Arginine is an awkward partner for a binder: its tip is charged and prefers water, while its long stem offers a nonpolar surface. The site on this target, a TIGR02453 family protein from Pseudonocardiales, is made largely of loops in which arginines mingle with aromatic and aliphatic side chains. The problem is to decide where a binder should answer with charge and where with shape.

The target sequence is: MRPLWNRTAPHSVQSAVFTTDATAFLSEIAADNTAAFFAAHRHRHAGALDAPLRDLAAALAEEFGPLRVLRPHRNRRFRPDLPPYRTDAGLVGADPPRAVLLSATAFTVSVGPWRFDRGQRARFRAAVDDELGALLDGWTVASPRLTGLPRGVRTDDPHLPLLRLDGLQVQRSWPVGDWLGTGEPLRRVRETWRAAGPVLRWLDRHVGPPDPVVPRPRPPAVPTVAEEPG

The starting design, a minibinder of 76 residues, is: MPEVLFYSDPFSSITIAVVENDDGTATVYILDADKGLVPESADDVTEEQALAILGPFDSFEEARAEAEEIAREHFE

The predicted pose of the binder on its target:
Amino acid sequence: MRPLWNRTAPHSVQSAVFTTDATAFLSEIAADNTAAFFAAHRHRHAGALDAPLRDLAAALAEEFGPLRVLRPHRNRRFRPDLPPYRTDAGLVGADPPRAVLLSATAFTVSVGPWRFDRGQRARFRAAVDDELGALLDGWTVASPRLTGLPRGVRTDDPHLPLLRLDGLQVQRSWPVGDWLGTGEPLRRVRETWRAAGPVLRWLDRHVGPPDPVVPRPRPPAVPTVAEEPG
Amino acid sequence: MPEVLFYSDPFSSITIAVVENDDGTATVYILDADKGLVPESADDVTEEQALAILGPFDSFEEARAEAEEIAREHFE
Repeated sequence: MRPLWNRTAPHSVQSAVFTTDATAFLSEIAADNTAAFFAAHRHRHAGALDAPLRDLAAALAEEFGPLRVLRPHRNRRFRPDLPPYRTDAGLVGADPPRAVLLSATAFTVSVGPWRFDRGQRARFRAAVDDELGALLDGWTVASPRLTGLPRGVRTDDPHLPLLRLDGLQVQRSWPVGDWLGTGEPLRRVRETWRAAGPVLRWLDRHVGPPDPVVPRPRPPAVPTVAEEPG
Repeated sequence: MPEVLFYSDPFSSITIAVVENDDGTATVYILDADKGLVPESADDVTEEQALAILGPFDSFEEARAEAEEIAREHFE
């Protein structure tokens, strides 16, 4: 007679990262983006989005560094025209910049600087080559692009599409589906960020970190903006 | 060349520009990130495009400090 506790459970619980209520909540908040809706449905956000995102962040942090869950509220100080709540949910990390984003329709994993500073942009433009083009095959590059011709670049430059980039954030995206309730979100994030290694190494070699701003000595007494001269 | 810094985030509705003025003061411009503009230099920043204009501040470092506080609040 075999002991009962030694058998493998035939219905082993998979680590369900996201239920269908994750994407349902995101669709519903988009349709009714109000404090009343959020207050009435706060536990759905907490259980279906916040908790599984914290679990995902914890599982990824040892390999990829600290990750933070995006807050559901928008800061509307300068954009009071926007709805008060995000219609997506996700994780962010730094050094390099990393993101995981779930919308009602898609799961997107990205890494790399979304936007270059002036020095990085100059070094990027000087370094764009066939190697970079080959490394980017199979990636979507999500960074902003100049609409015009970059300074000093001919209209017939074979690298013109890449030369217009103002950052090099690469990404992969999948339609939402039943796979969200399985181990697939964690697996796809890991695989995507590992696969970006060659792009990140190219960036390290050719672009480097943002230029430091040379600190000026801080004055001993600094007037606040609220002080008015007499 | 006038000193300029940009603070941007793919998850934010604003971009922040800190621009050194000719007299050594500095101005903070709040720009609409959803307009699709990619500012390349201080010359790309206009008052017409701004959602808000803060300052002028007595120095670039003071303007930068304000911009960093706004970025901390908006960029998560």

Every structure and outcome here is predicted by computer, and none is measured. Each design is made from the best one so far, called the reference, and compared with it. Target residues are always labelled as such, and all others belong to the binder.

The first edit is L51Y, in strand 4, where the leucine rests against target R79. The design comes out behind in the prediction. The tyrosine adds a hydrogen bond to that arginine, but S13 and D34 lose their hold on it. One new bond probably cannot pay for disturbing the arginine's other partners.

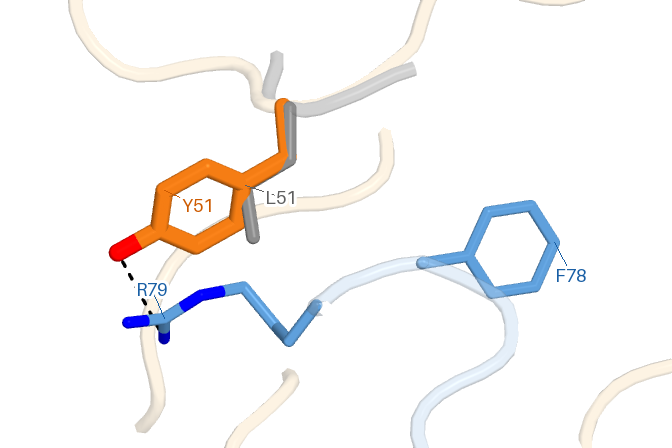
L51Y beside target F78 and R79, with the old side chain in gray, the new one in orange and target residues in blue. Only one of the repeated predictions is pictured each time, with dashes for its possible hydrogen bonds; a bond that most other predictions lack is treated as absent in the text.

D9I changes a loop aspartate that only grazes target W114. The prediction puts this design far behind, and the binder can no longer be placed reliably. So slight a contact does not explain the loss; the aspartate may help shape its loop in a way that branched isoleucine cannot.

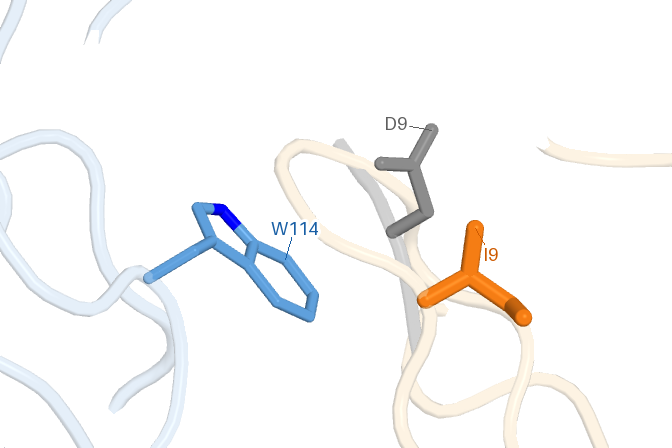
D9I beside target W114.

P10I+E20D+D34Q alters a loop proline lying against target W114, a strand 2 glutamate paired with target R216, and a loop aspartate paired with target R79. It comes out behind. The binder shifts, I10 meets target Q169 instead, and neither D20 nor Q34 keeps a steady contact. S8 also loses its hydrogen bond to target R115. Any of the three edits could be responsible.

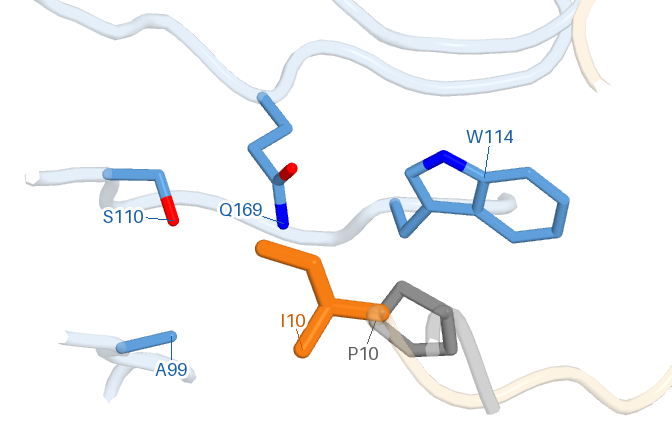
P10I among target A99, S110, W114 and Q169.

In helix 1, H74S replaces a histidine that touches and hydrogen-bonds to target N75. The result is level with the reference, so the edit is not kept. The serine hardly reaches the asparagine, the pose shifts, and R64 leaves target V213. The histidine's hydrogen bond appears dispensable.

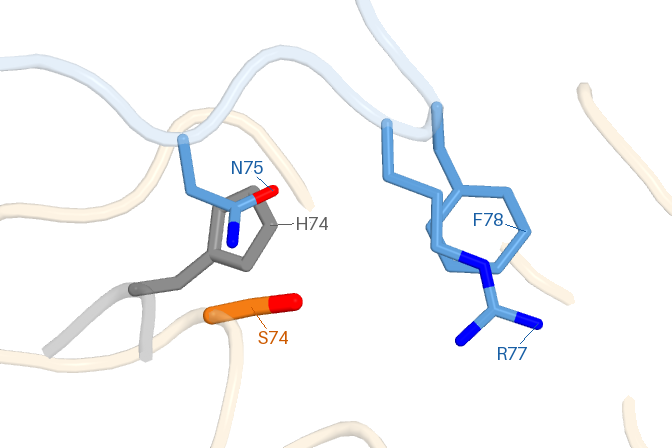
H74S near target N75, R77 and F78.

V38Y enlarges a loop valine that sits against target P144, L146 and D166. This design comes out ahead in the prediction and becomes the reference. The tyrosine lies against target W114 and P144. Aromatic rings often pair well with tryptophan and proline, though the gain could also come from relieving the loop of a branched valine.

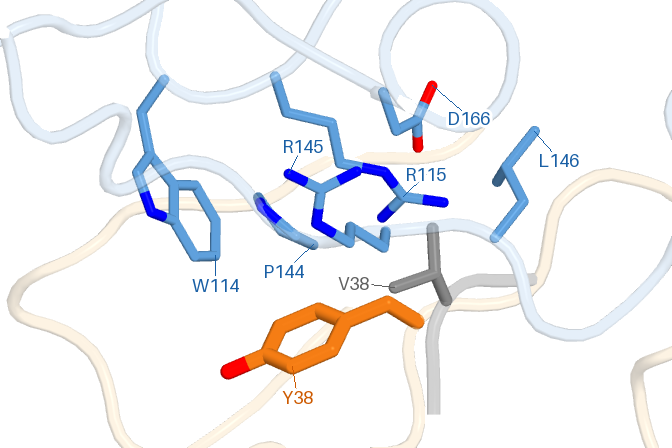
V38Y with target W114, R115, P144, L146 and D166.

L5E puts an acid in strand 1, where the leucine has no lasting contact with the target. The prediction is about even, and the reference stays. The glutamate finds no partner either, while E3 and E20 lose their salt bridges to target R216, apparently at little cost.

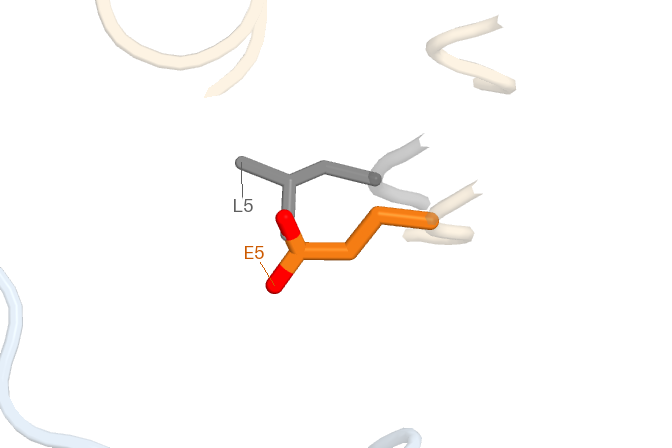
L5E, with no target residue close enough to draw.

L5E+S13G+L54F combines that edit with two others. S13, in a loop, touches target R79 and hydrogen-bonds to it through the binder's backbone, while L54, in strand 4, has no steady contact. The combination comes out ahead, and all three edits join V38Y in the reference.

In a shifted pose, F54 meets target F78, G13 keeps the backbone bond, and E3 and E5 both form salt bridges with target R118. The aromatic pairing is a plausible source of the gain, as are the new charge pairs, but no edit can be credited separately.

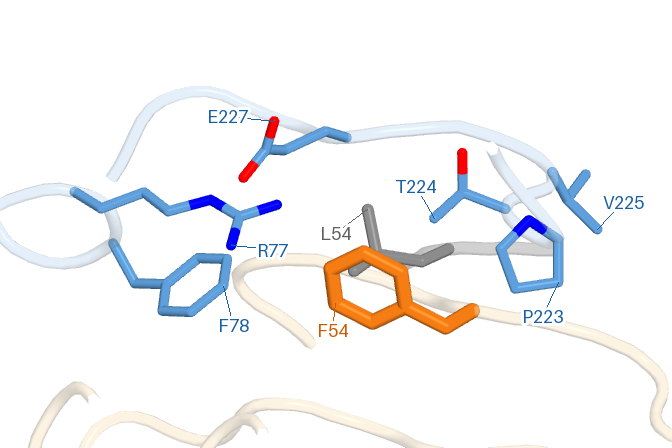
L54F near target R77, F78, V225 and E227.

F11E swaps in an acid for a loop phenylalanine lodged against target R86 and L101. It falls far behind in the prediction. E11 makes a backbone hydrogen bond to target R74, but its charge lies close to target D88. Lost nonpolar packing and repulsion between the acids probably both count.

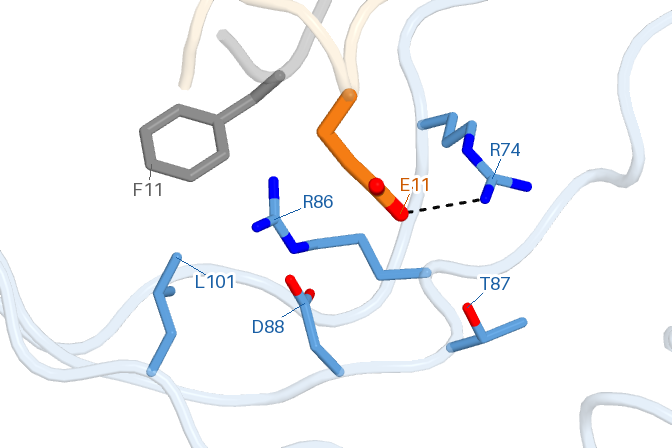
F11E among target R74, R86, D88 and L101.

Nearby, G13E adds a side chain to the glycine whose backbone bonds to target R79. This design lands far behind the reference. The glutamate forms a salt bridge with target R74 and touches target L82, but the backbone bond is gone, and I14 also parts from target R79. A new charge pair seems a poor trade for the close fit around that arginine.

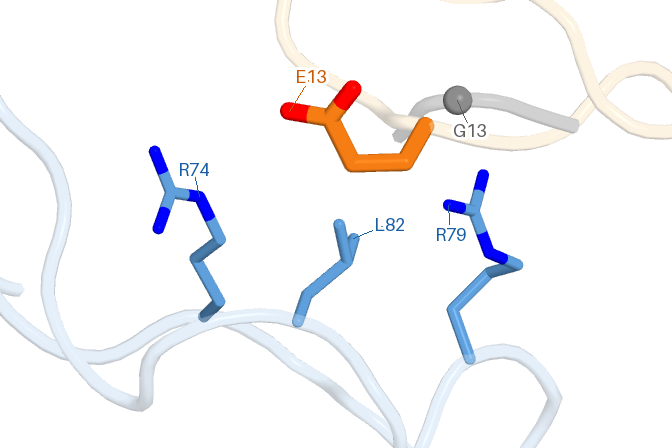
G13E with target R74, R79 and L82.

M1Q+E5Y+F57R changes the first residue, which brushes target R151, and a loop phenylalanine with no steady contact in the reference. It also removes E5, which pairs with target R118 while sitting near the like charge of target D117. The design comes out level and is set aside. Y5 hydrogen-bonds to target D117 and the backbone of target D211, while Q1 and R57 find no stable partners. The new bonds may offset those lost at target R118.

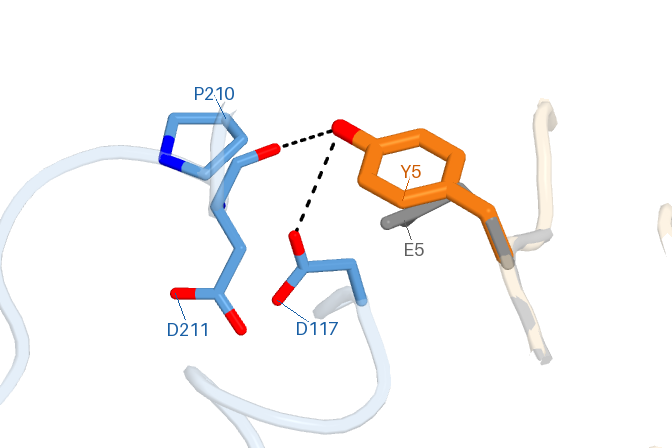
E5Y near target D117, P210 and D211, with the old binder laid onto the new pose.

E5R reverses the charge of the same glutamate, the partner of target R118. In the prediction it is neither ahead nor behind. The arginine reaches the backbone of target D211, and E3 also loses its bridge to target R118, which suggests that these bridges are replaceable.

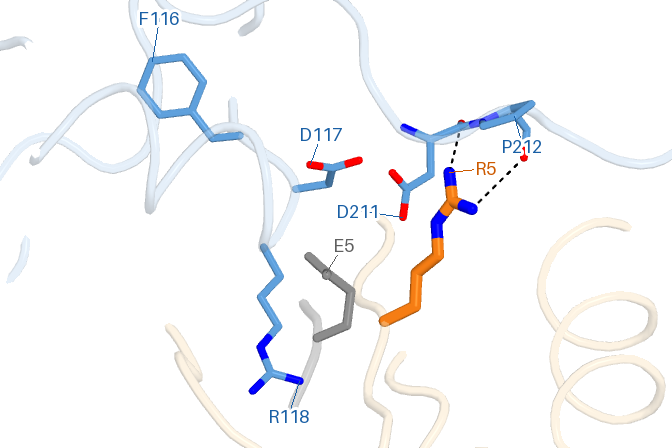
E5R with target D117, R118 and D211.

E5F instead offers target D117 and R118 an uncharged ring in place of the glutamate. The outcome is again a draw, and E5 stays. The phenylalanine simply leans on target D117. With such different side chains faring alike, position 5 appears to have little chemical preference.

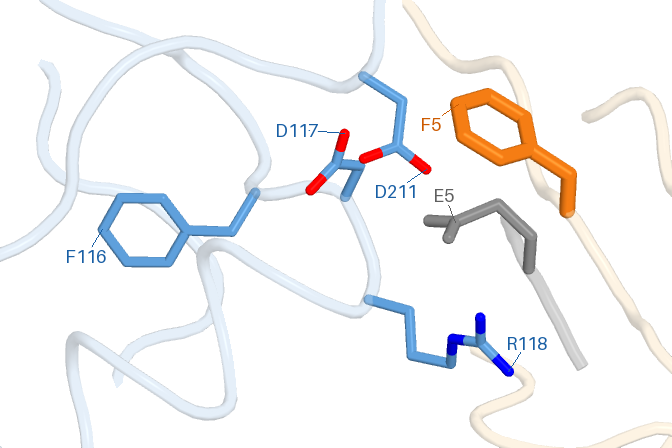
E5F with target F116, D117, R118 and D211.

I30K+A65L+E68R edits a strand 3 isoleucine touching target F78 and two helix residues touching target R216 and V213, respectively. It comes out far behind, with no dependable placement of the binder. Lysine may spoil a nonpolar contact, and added positive charge may be unwelcome among so many arginines, but the effects cannot be separated.

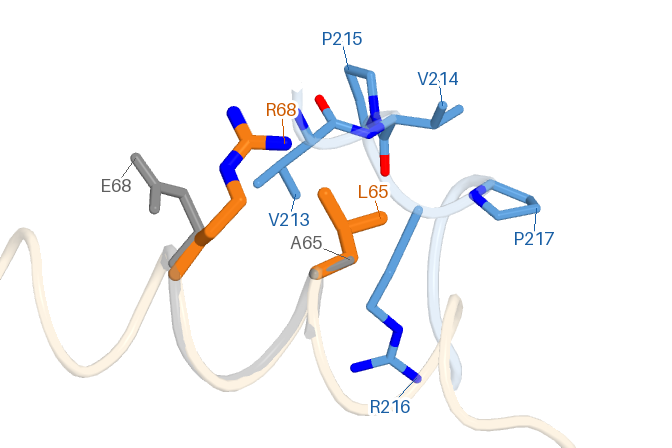
E68R and A65L near target V213 through P217, with the variant laid onto the earlier design's pose.

L51Y returns on the present reference, where the leucine contacts both target F78 and R79. The prediction places it behind. The tyrosine touches only the arginine, and D32 no longer packs against that residue. In both settings, the larger ring seems to unsettle the binder's other contacts with target R79.

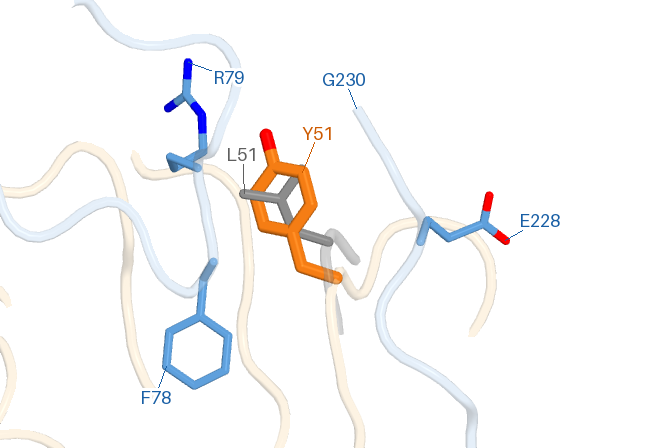
L51Y with target F78, R79, E228 and G230.

F11L+I30F+D32A changes the phenylalanine against target R86 and L101, the isoleucine against target F78, and a strand 3 aspartate paired with target R79. This design ends up far behind, its pose too uncertain for contacts to be read. Resizing two nonpolar side chains while deleting a salt bridge may disrupt too much at once, though no single edit can be blamed.

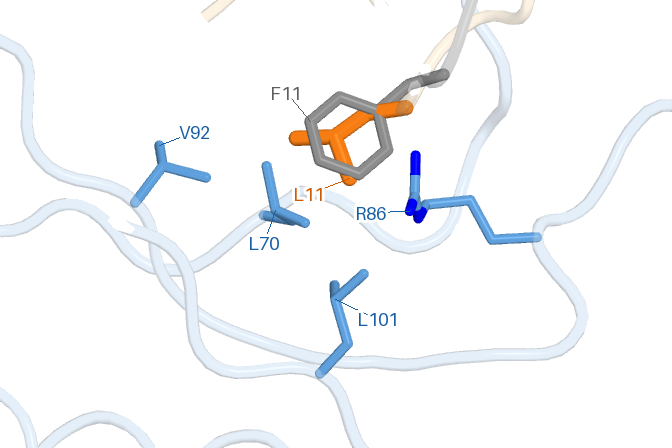
F11L among target L70, R86, V92 and L101.

In strand 4, I53M replaces an isoleucine that skims target T224, V225 and A226. It ties with the reference and is not carried forward. M53 rests on target V225, and its backbone hydrogen-bonds to target T224. This stretch near the end of the target chain may be too mobile for extra contacts to count for much.

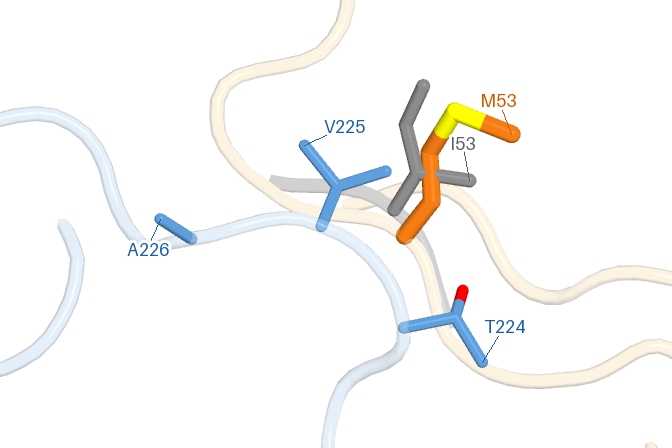
I53M beside target T224, V225 and A226.

Y38N shrinks the loop tyrosine, which now lies against target R115, P144 and L146. The prediction hardly moves, and Y38 stays. The asparagine has no steady contact, but neighbouring P39 picks up target R121 and L146. The loop may compensate by resettling, so the earlier gain over valine need not depend on the ring.

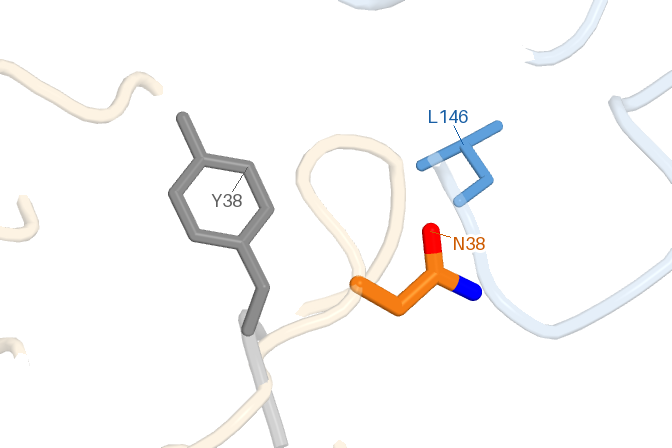
Y38N near target L146, with the old binder laid onto the new pose.

H74M revisits the helix histidine, which hydrogen-bonds to target N75 and now also touches target F78. The design comes out ahead in the prediction and becomes the reference. Methionine lies against both residues without the hydrogen bond, I70 gains contact with target F78, and E73 bonds to target N75 through its side chain in place of its backbone. Since serine brought no gain here, the likely advantage is a flexible, nonpolar side chain long enough to reach the target's ring.

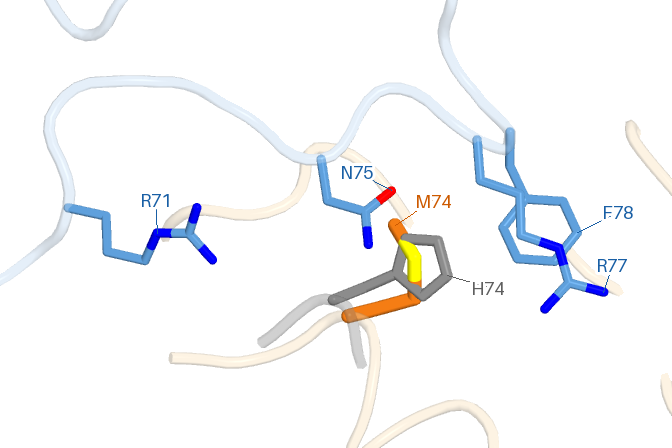
H74M with target R71, N75, R77 and F78.

The best design overall carries L5E+S13G+V38Y+L54F+H74M. It comes out far ahead of the start in the prediction, and its interface is modelled with confidence.

Its sequence is: MPEVEFYSDPFSGITIAVVENDDGTATVYILDADKGLYPESADDVTEEQALAIFGPFDSFEEARAEAEEIAREMFE

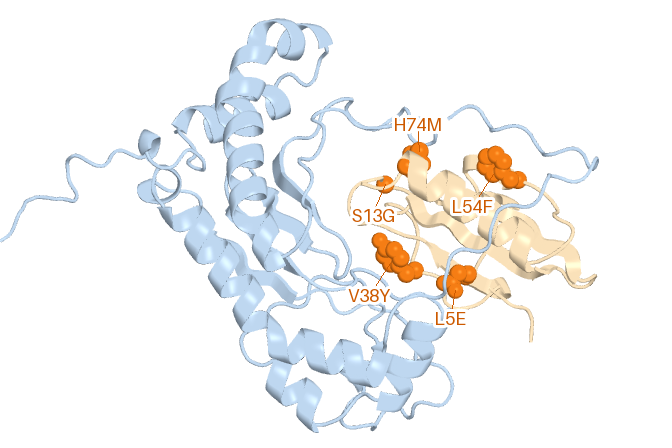
The whole final complex, with the target in pale blue, the binder in pale orange and side chains that differ from the start as orange spheres.

Against this target, the predictions favor a nonpolar cradle for target F78, built from I14, I30, A52, F54, I70 and M74. Of these, only the methionine shows a benefit as a single edit. Next door, target R79 is best met by acids at 32 and 34, leucine rather than tyrosine at 51, and a small residue at 13 that preserves the backbone hydrogen bond.

They also favor leaving the loop from S8 to F11 intact. S8 and P10 meet target W114, aspartate is much preferred to isoleucine at 9, and F11 fills the patch formed by target L70, R86, V92 and L101. Tyrosine is preferred to valine at 38, although asparagine does about as well as tyrosine, and positions 5 and 53 tolerate the changes tried.

Around the edge, acids such as E40, E66, E69 and E73 pair with target arginines, but the predictions do not reward acid everywhere. They argue against glutamate at 11 or 13 and, less certainly because the edits came in groups, against adding positive charge at 30 and 68 or removing the acids that hold target R79.